The target is a bacterial four helix bundle protein. Its binding site spans the faces of two helices and the adjoining loops, and the binder is a 124-residue nanobody.

Target sequence: MEYSKLEVWIEARKLVNLLYDSSKLFPKEELFGLTNQMRRAAISIPSNIAEGCGRQTSKDTIHFLHISRGSLYELETQFYLALDQKYIDENTFNIVLAQIQTCKKLLNGFINYYKKLI

Starting nanobody: EVQLLESGGGEVQPGGSLRLSCAASGFTSSRSLMSWYRQAPGKQREWVSYITSSGSTNYAESVKGRFTISRDNAKNTLYLQMSSLRAEDTAVYYCAKNEYYIDSDGTEHPTSVWGQGTLVTVKP

Folding the sequences together gives this model.
């Protein structure tokens, strides 16, 4: 199946768009700090899903899906840190956290699918 | 000054449709994360939908497939098209954007800017 039609990839793409808007109001001093790190972590999520879909074996695919899940945890942590610094309000934080949780569920299901093929 | 003004609420029968509008002024809505929320009597305000500056949308599970968020950049206006309305959709609907308020010391604090709300009543 084309990776661009996978629900997990589509929702990860939505997370990236949401993350960019959410971080626009972060202080300019963070542009090369927290803002940059969060955007890199977000981009890594759909990127590693797509790369896994390009691999020849299920074991290789699972490896990249685990990297994607690691980036989800990194981003989630960084959102809690942004909240601690008062860079985002609780309403915006809750919207983004819900999207992170949706991506986690879909990614775990996708990993389990490939684990059954081994 | 950032202002949001909702309109389009009213009474409707179950299964009916309404289109809510949110007129934005004091900022360019197409460059912002814009959201709809709702608050039923005696309940907490809950998120309904958002649209990002890139046009990416998402919806609460309870409204997915029935509600559509959109915007008209020329009119600087956000919309919520509601269809297949149910009694549990009865609420005051608000549009919102992320913003700052500035305290007496001049310090910026993140917040959400809200409109006044528009009432949607779906008859039992």
């Amino acid at each position: 199946m084309e990776y661009s039609k996978l629900e997990v990839w589509i929702e990860a793409r939505k997370l990236v768009n949401l993350l960019y808007d959410s971080s626009k109001l972060f202080p300019k001093e963070e542009l090369f700090g927290l803002t940059n790190q969060m955007r890199r972590a977000a981009i890594s999520i759909p990127s590693n899903i797509a790369e896994g879909c390009g691999r020849q074996t299920s074991k290789d695919t699972i490896h990249f899906l685990h990297i994607s899940r690691g980036s989800l945890y990194e981003l989630e942590t960084q959102f809690y840190l942004a909240l601690d610094q008062k860079y985002i309000d609780e309403n915006t934080f809750n919207i983004v956290l819900a999207q992170i949780q949706t991506c986690k569920k879909l990614l775990n299901g996708f990993i389990n699918y490939y684990k059954k093929l081994i | 000054e950032v202002q949001l003004l909702e309109s389009g609420g009213g009474e409707v029968q179950p299964g009916g449709s309404l289109r809510l509008s949110c007129a934005a002024s004091g900022f360019t809505s197409s460059r912002s994360l814009m959201s709809w929320y709702r608050q039923a009597p005696g309940k907490q305000r809950e998120w309904v939908s958002y649209i990002t500056s890139s046009g990416s949308t998402n919806y609460a599970e309870s409204v997915k497939g029935r509600f559509t968020i959109s915007r008209d950049n020329a009119k600087n206006t956000l919309y919520l098209q509601m269809s297949s309305l149910r009694a549990e959709d009865t609420a005051v609907y608000y549009c919102a954007k992320n913003e700052y308020y500035i305290d007496s010391d001049g310090t910026e604090h993140p917040t959400s800017v809200w409109g006044q709300g528009t009432l949607v009543t779906v008859k039992p």

Numbering runs sequentially along each chain, not by an antibody scheme. All structures and binding changes here are computed, not measured.

At the start, the nanobody's CDR2 loop lies along target K14, N17, L18, D21 and K24 and reaches across to I95 and Q99. CDR1 meets target L18 and K24, CDR3 covers target L25 and the loop from K86 to D89, and framework residues rest on target N91 and I95. Every substitution is made in the nanobody, and each variant is compared with the current lead, initially the starting design.

Q: How does predicted affinity change with S to T at position 32 and Y to L at position 50?

A: It falls sharply. S32 in CDR1 only grazes target D21, while Y50 in CDR2 lies against target L18 and I95. Leucine may be too short to span that hydrophobic patch, but the variant cannot be placed reliably, and either substitution could be responsible.

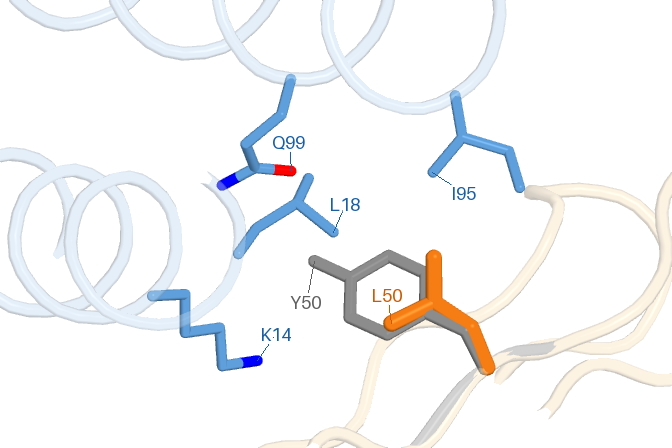
Y to L at position 50, overlaid on the earlier pose, with the old side chain gray, the new one orange and target K14, L18, I95 and Q99 blue. In every panel, a dashed line is a polar contact in that particular model; the discussion ignores those that don't recur across predictions.

Q: Does E to V at position 99, in CDR3, sacrifice binding strength?

A: Yes, predicted strength drops. Both side chains merely brush target L25, so the more hydrophobic valine gains no packing. Nanobody T52 also loses contact with target N17, though nothing local explains why.

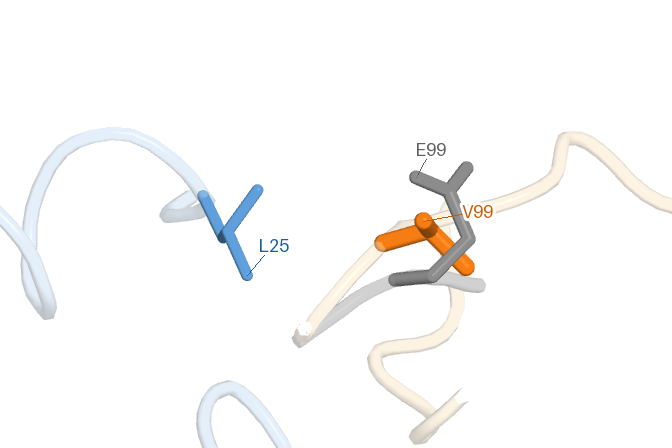
E to V at position 99, beside target L25.

Q: Is S to G at position 53, with N to Q at position 98, an upgrade?

A: No, it is a predicted downgrade. In CDR2, glycine keeps the backbone hydrogen bond to target D21 but lacks the serine hydroxyl that bonds to D21 and K24. In CDR3, the longer Q98 turns faint contacts into packing against target L25 and D89 and a hydrogen bond to T92. Those gains apparently cannot offset the losses, which extend to nanobody R31, L33 and T52.

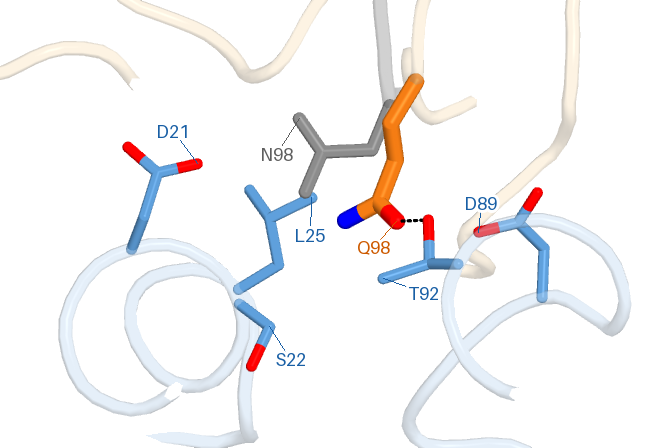
N to Q at position 98, among target D21, S22, L25, D89 and T92.

Q: Consider P to Y at position 110 and T to D at position 111. Do they raise, lower or preserve binding?

A: They greatly lower predicted binding, leaving no dependable pose. In the current lead's CDR3, P110 nestles against target K86 through D89, and T111 skims D89. Losing the compact, rigid proline could spoil that fit, or the new aspartate could repel target D89.

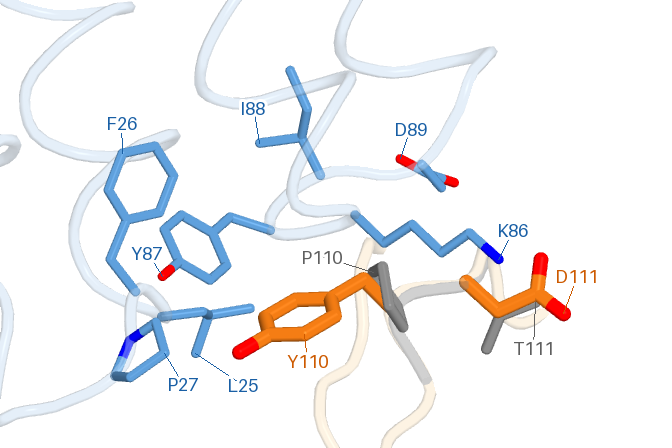
P to Y at position 110 and T to D at position 111, near target L25 to P27 and K86 to D89.

Q: Does the variant with E to P at position 108 outperform the current lead?

A: Yes, it is predicted to bind better and becomes the current lead. The CDR3 glutamate has no stable contact, whereas proline lightly touches target K86, and framework Y37 now meets target N91. Proline may help by stiffening the loop.

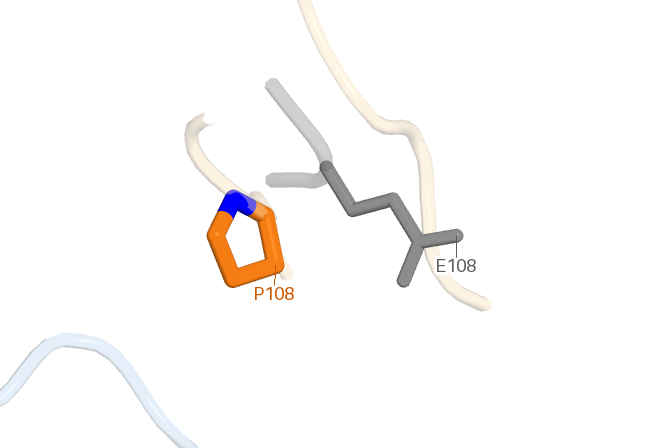
E to P at position 108, with no target residue near enough to draw.

Q: Do S to L at position 32 and T to I at position 52 make the binder less effective?

A: Yes, far less effective in the prediction. L32, like serine, hardly reaches target D21. In CDR2, I52 keeps threonine's packing against target N17 and L18 and adds D21, but nanobody S54 and S56 let go of N17. Extra bulk at either position may displace CDR2.

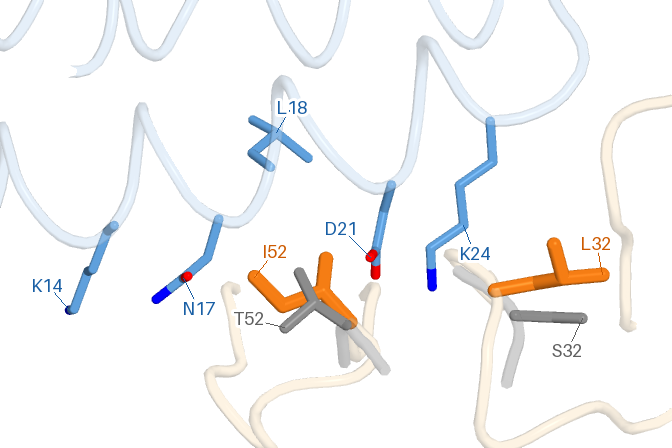
T to I at position 52 and S to L at position 32, near target N17, L18 and D21.

Q: What happens to predicted affinity with N to H at position 58?

A: It falls steeply, and the binder's placement becomes uncertain. N58 in CDR2 hydrogen bonds to target Q99, and the larger histidine ring probably cannot reproduce that pairing of amides.

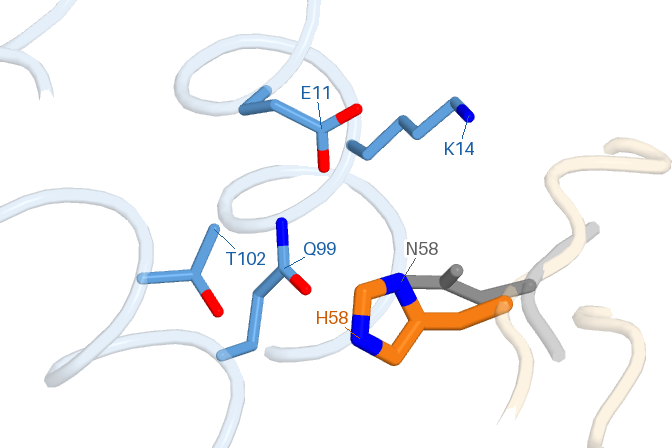
N to H at position 58, near target E11, K14, Q99 and T102.

Q: Do S to N at position 32 and N to P at position 98 sacrifice binding strength?

A: No, predicted strength improves, and both are carried forward. The contacts do not explain the gain: position 32 still grazes target D21, and P98 rests on target L25, as N98 does by this stage. Proline might steady the base of CDR3, but its effect is not isolated.

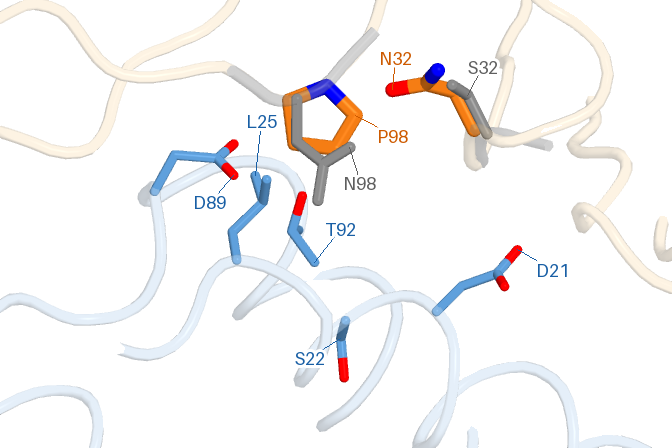
N to P at position 98 and S to N at position 32, near target D21, L25 and D89.

Q: Is it an upgrade to combine N to S at position 32, E to V at position 99 and Y to T at position 100?

A: No, it is more of a predicted sidegrade, so the current lead stays. Positions 32 and 99 remain marginal contacts, and in CDR3 the short T100 only brushes target L25, where tyrosine packs. V99 is unfavorable alone in the starting design, so its cost may depend on context or be offset here.

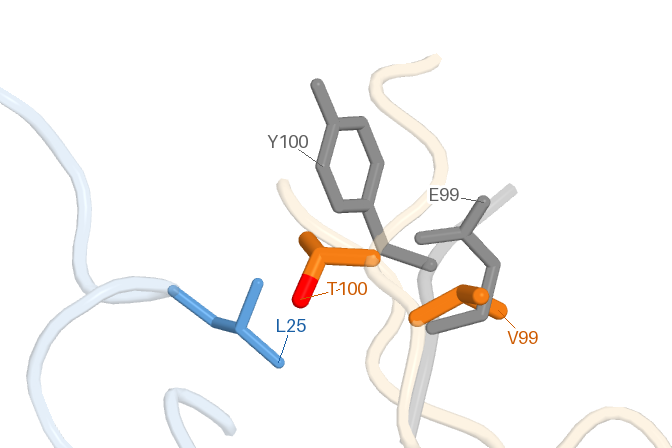
Y to T at position 100 and E to V at position 99, beside target L25.

Q: Consider S to W at position 53, Y to L at position 100 and S to R at position 112. Do they raise, lower or preserve binding?

A: They lower predicted binding severely, and no convincing pose emerges. In the current lead, S53 bonds to target D21 and K24, Y100 covers target L25, and S112 in CDR3 bonds to target D89 and N91. Tryptophan and arginine plausibly overfill the serines' close polar sites.

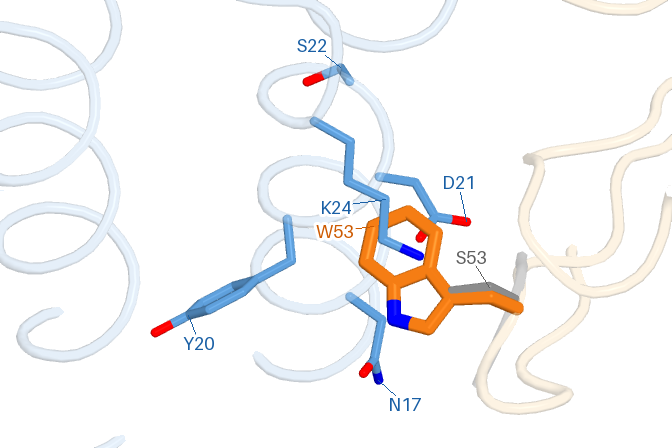
S to W at position 53, overlaid on the earlier pose, near target N17, Y20, D21 and K24.

Q: Does the variant with S to G at position 30, Y to V at position 100 and S to T at position 112 outperform the current lead?

A: Yes, it binds better in the prediction and takes over as the current lead. T112 keeps serine's hydrogen bonds to target D89 and N91 and, with its extra methyl group, also packs against N91. V100 still covers target L25, and position 30 in CDR1 stays off the target.

Nearby, nanobody N32 now packs against target D21 and bonds to its backbone, while nanobody L33 trades contact with target L18 for a backbone bond to D21. Glycine's flexibility may allow this, though no substitution can be credited alone.

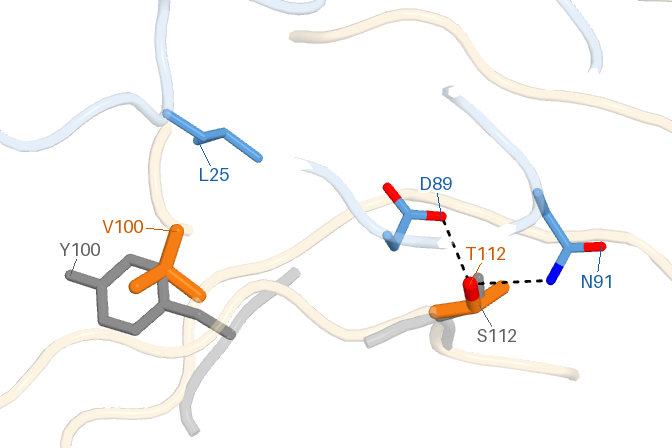
S to T at position 112 and Y to V at position 100, with target L25, D89 and N91.

Q: Do R to Y at position 31 and S to Q at position 53 make the binder less effective?

A: Yes, modelled binding weakens. In CDR1, Y31 loses the backbone bond that R31 makes to target K24. Q53 still bonds to K24 but holds target D21 only through its own backbone, and nanobody N32 slips off D21. Glutamine may be too long to stand in for serine.

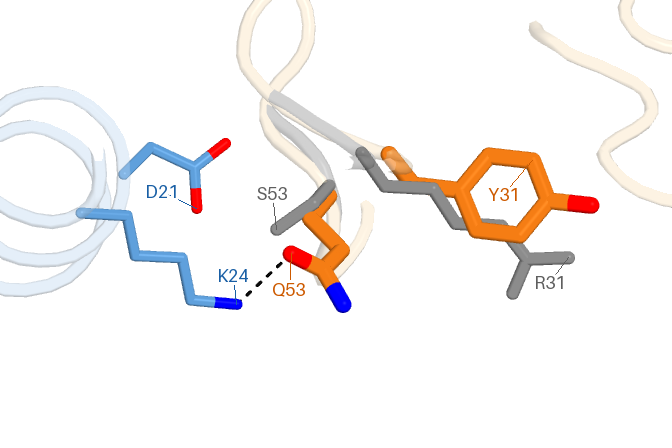
S to Q at position 53 and R to Y at position 31, with target D21 and K24.

Q: How does predicted affinity respond to S to I at position 53?

A: It falls. Isoleucine retains the backbone bond to target D21, but its nonpolar side chain cannot bond to D21 or K24, and nanobody N32 again loses its hold. This lone substitution suggests that the serine hydroxyl matters.

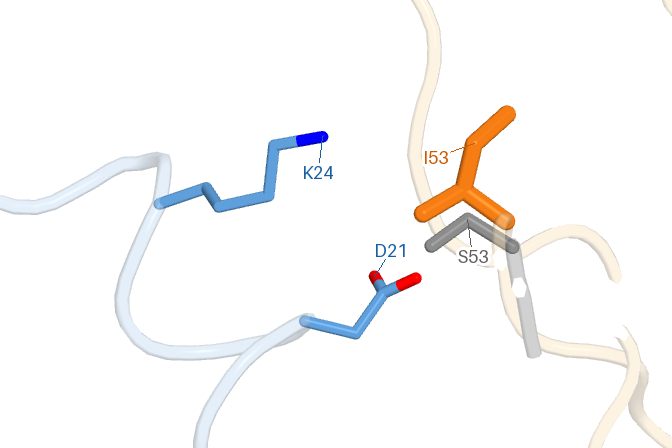
S to I at position 53, with target D21 and K24.

Q: Do S to F at position 29 and T to H at position 112 sacrifice binding strength?

A: Yes, much predicted strength is lost. F29 in CDR1 gives up serine's faint touch on target L25. H112 lies against target D89, N91 and T92 and still bonds to D89, but no longer to N91. Nanobody N32 and L33 also lose their bonds to target D21, so the added packing seems a poor trade.

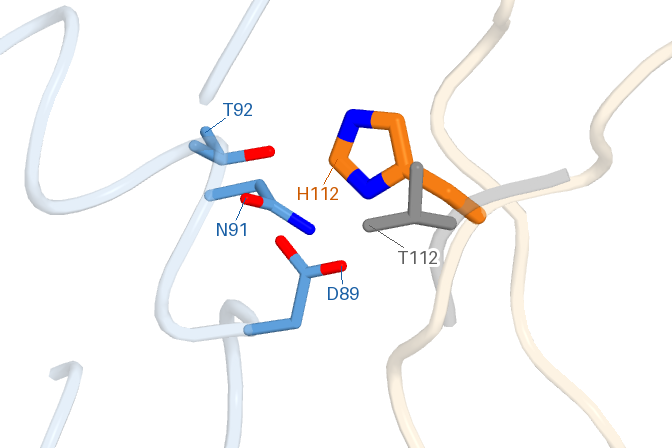
T to H at position 112, with target D89, N91 and T92.

Q: Is S to W at position 35, with P to H at position 98, an upgrade?

A: No, it is a large predicted downgrade. In CDR1, W35 presses on target T92 and I95, where serine scarcely reaches I95, and position 98 shifts from target L25 to D89. Nanobody N32 and L33 lose their bonds to target D21, suggesting that the larger rings crowd the interface.

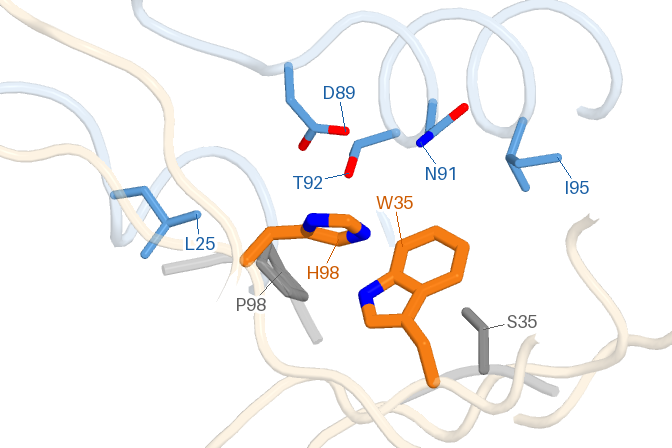
P to H at position 98 and S to W at position 35, near target L25, D89, T92 and I95.

The best design carries G30, N32, P98, V100, P108 and T112. Its interface is modelled with confidence, and it is predicted to bind far better than the start.

Final nanobody: EVQLLESGGGEVQPGGSLRLSCAASGFTSGRNLMSWYRQAPGKQREWVSYITSSGSTNYAESVKGRFTISRDNAKNTLYLQMSSLRAEDTAVYYCAKPEVYIDSDGTPHPTTVWGQGTLVTVKP

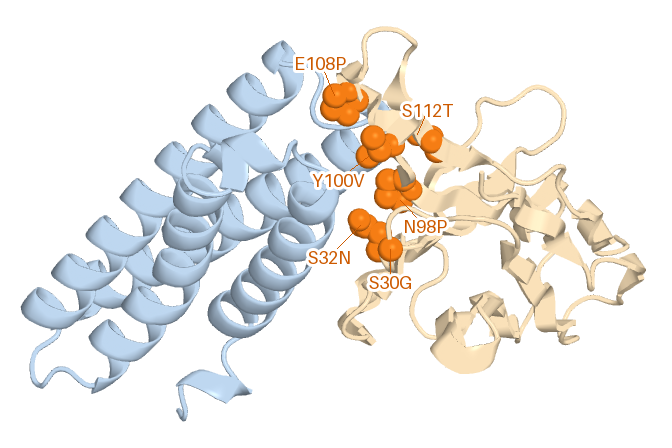
The final complex, with the target pale blue, the binder pale orange and side chains that differ from the start as orange spheres.

Against this target, the predictions favor small polar side chains at the hydrogen bonding sites: S53 for target D21 and K24, N58 for target Q99, and T112 for target D89 and N91. They also favor keeping nanobody N32 and L33 bonded to target D21, and T52, S54 and S56 against target N17.

The favored packing comes from aromatic Y50 on target L18 and I95, compact P98 and V100 on target L25, and P110 on the target's K86 to D89 loop, although these positions are only varied alongside others. Proline at position 108 helps on its own and ends up against target P27.

The predictions argue against replacing S53 or putting histidine at position 58 and, less certainly, against bulky residues at positions 32, 35, 52, 98, 110 and 112. Added packing tends not to pay when it costs established hydrogen bonds.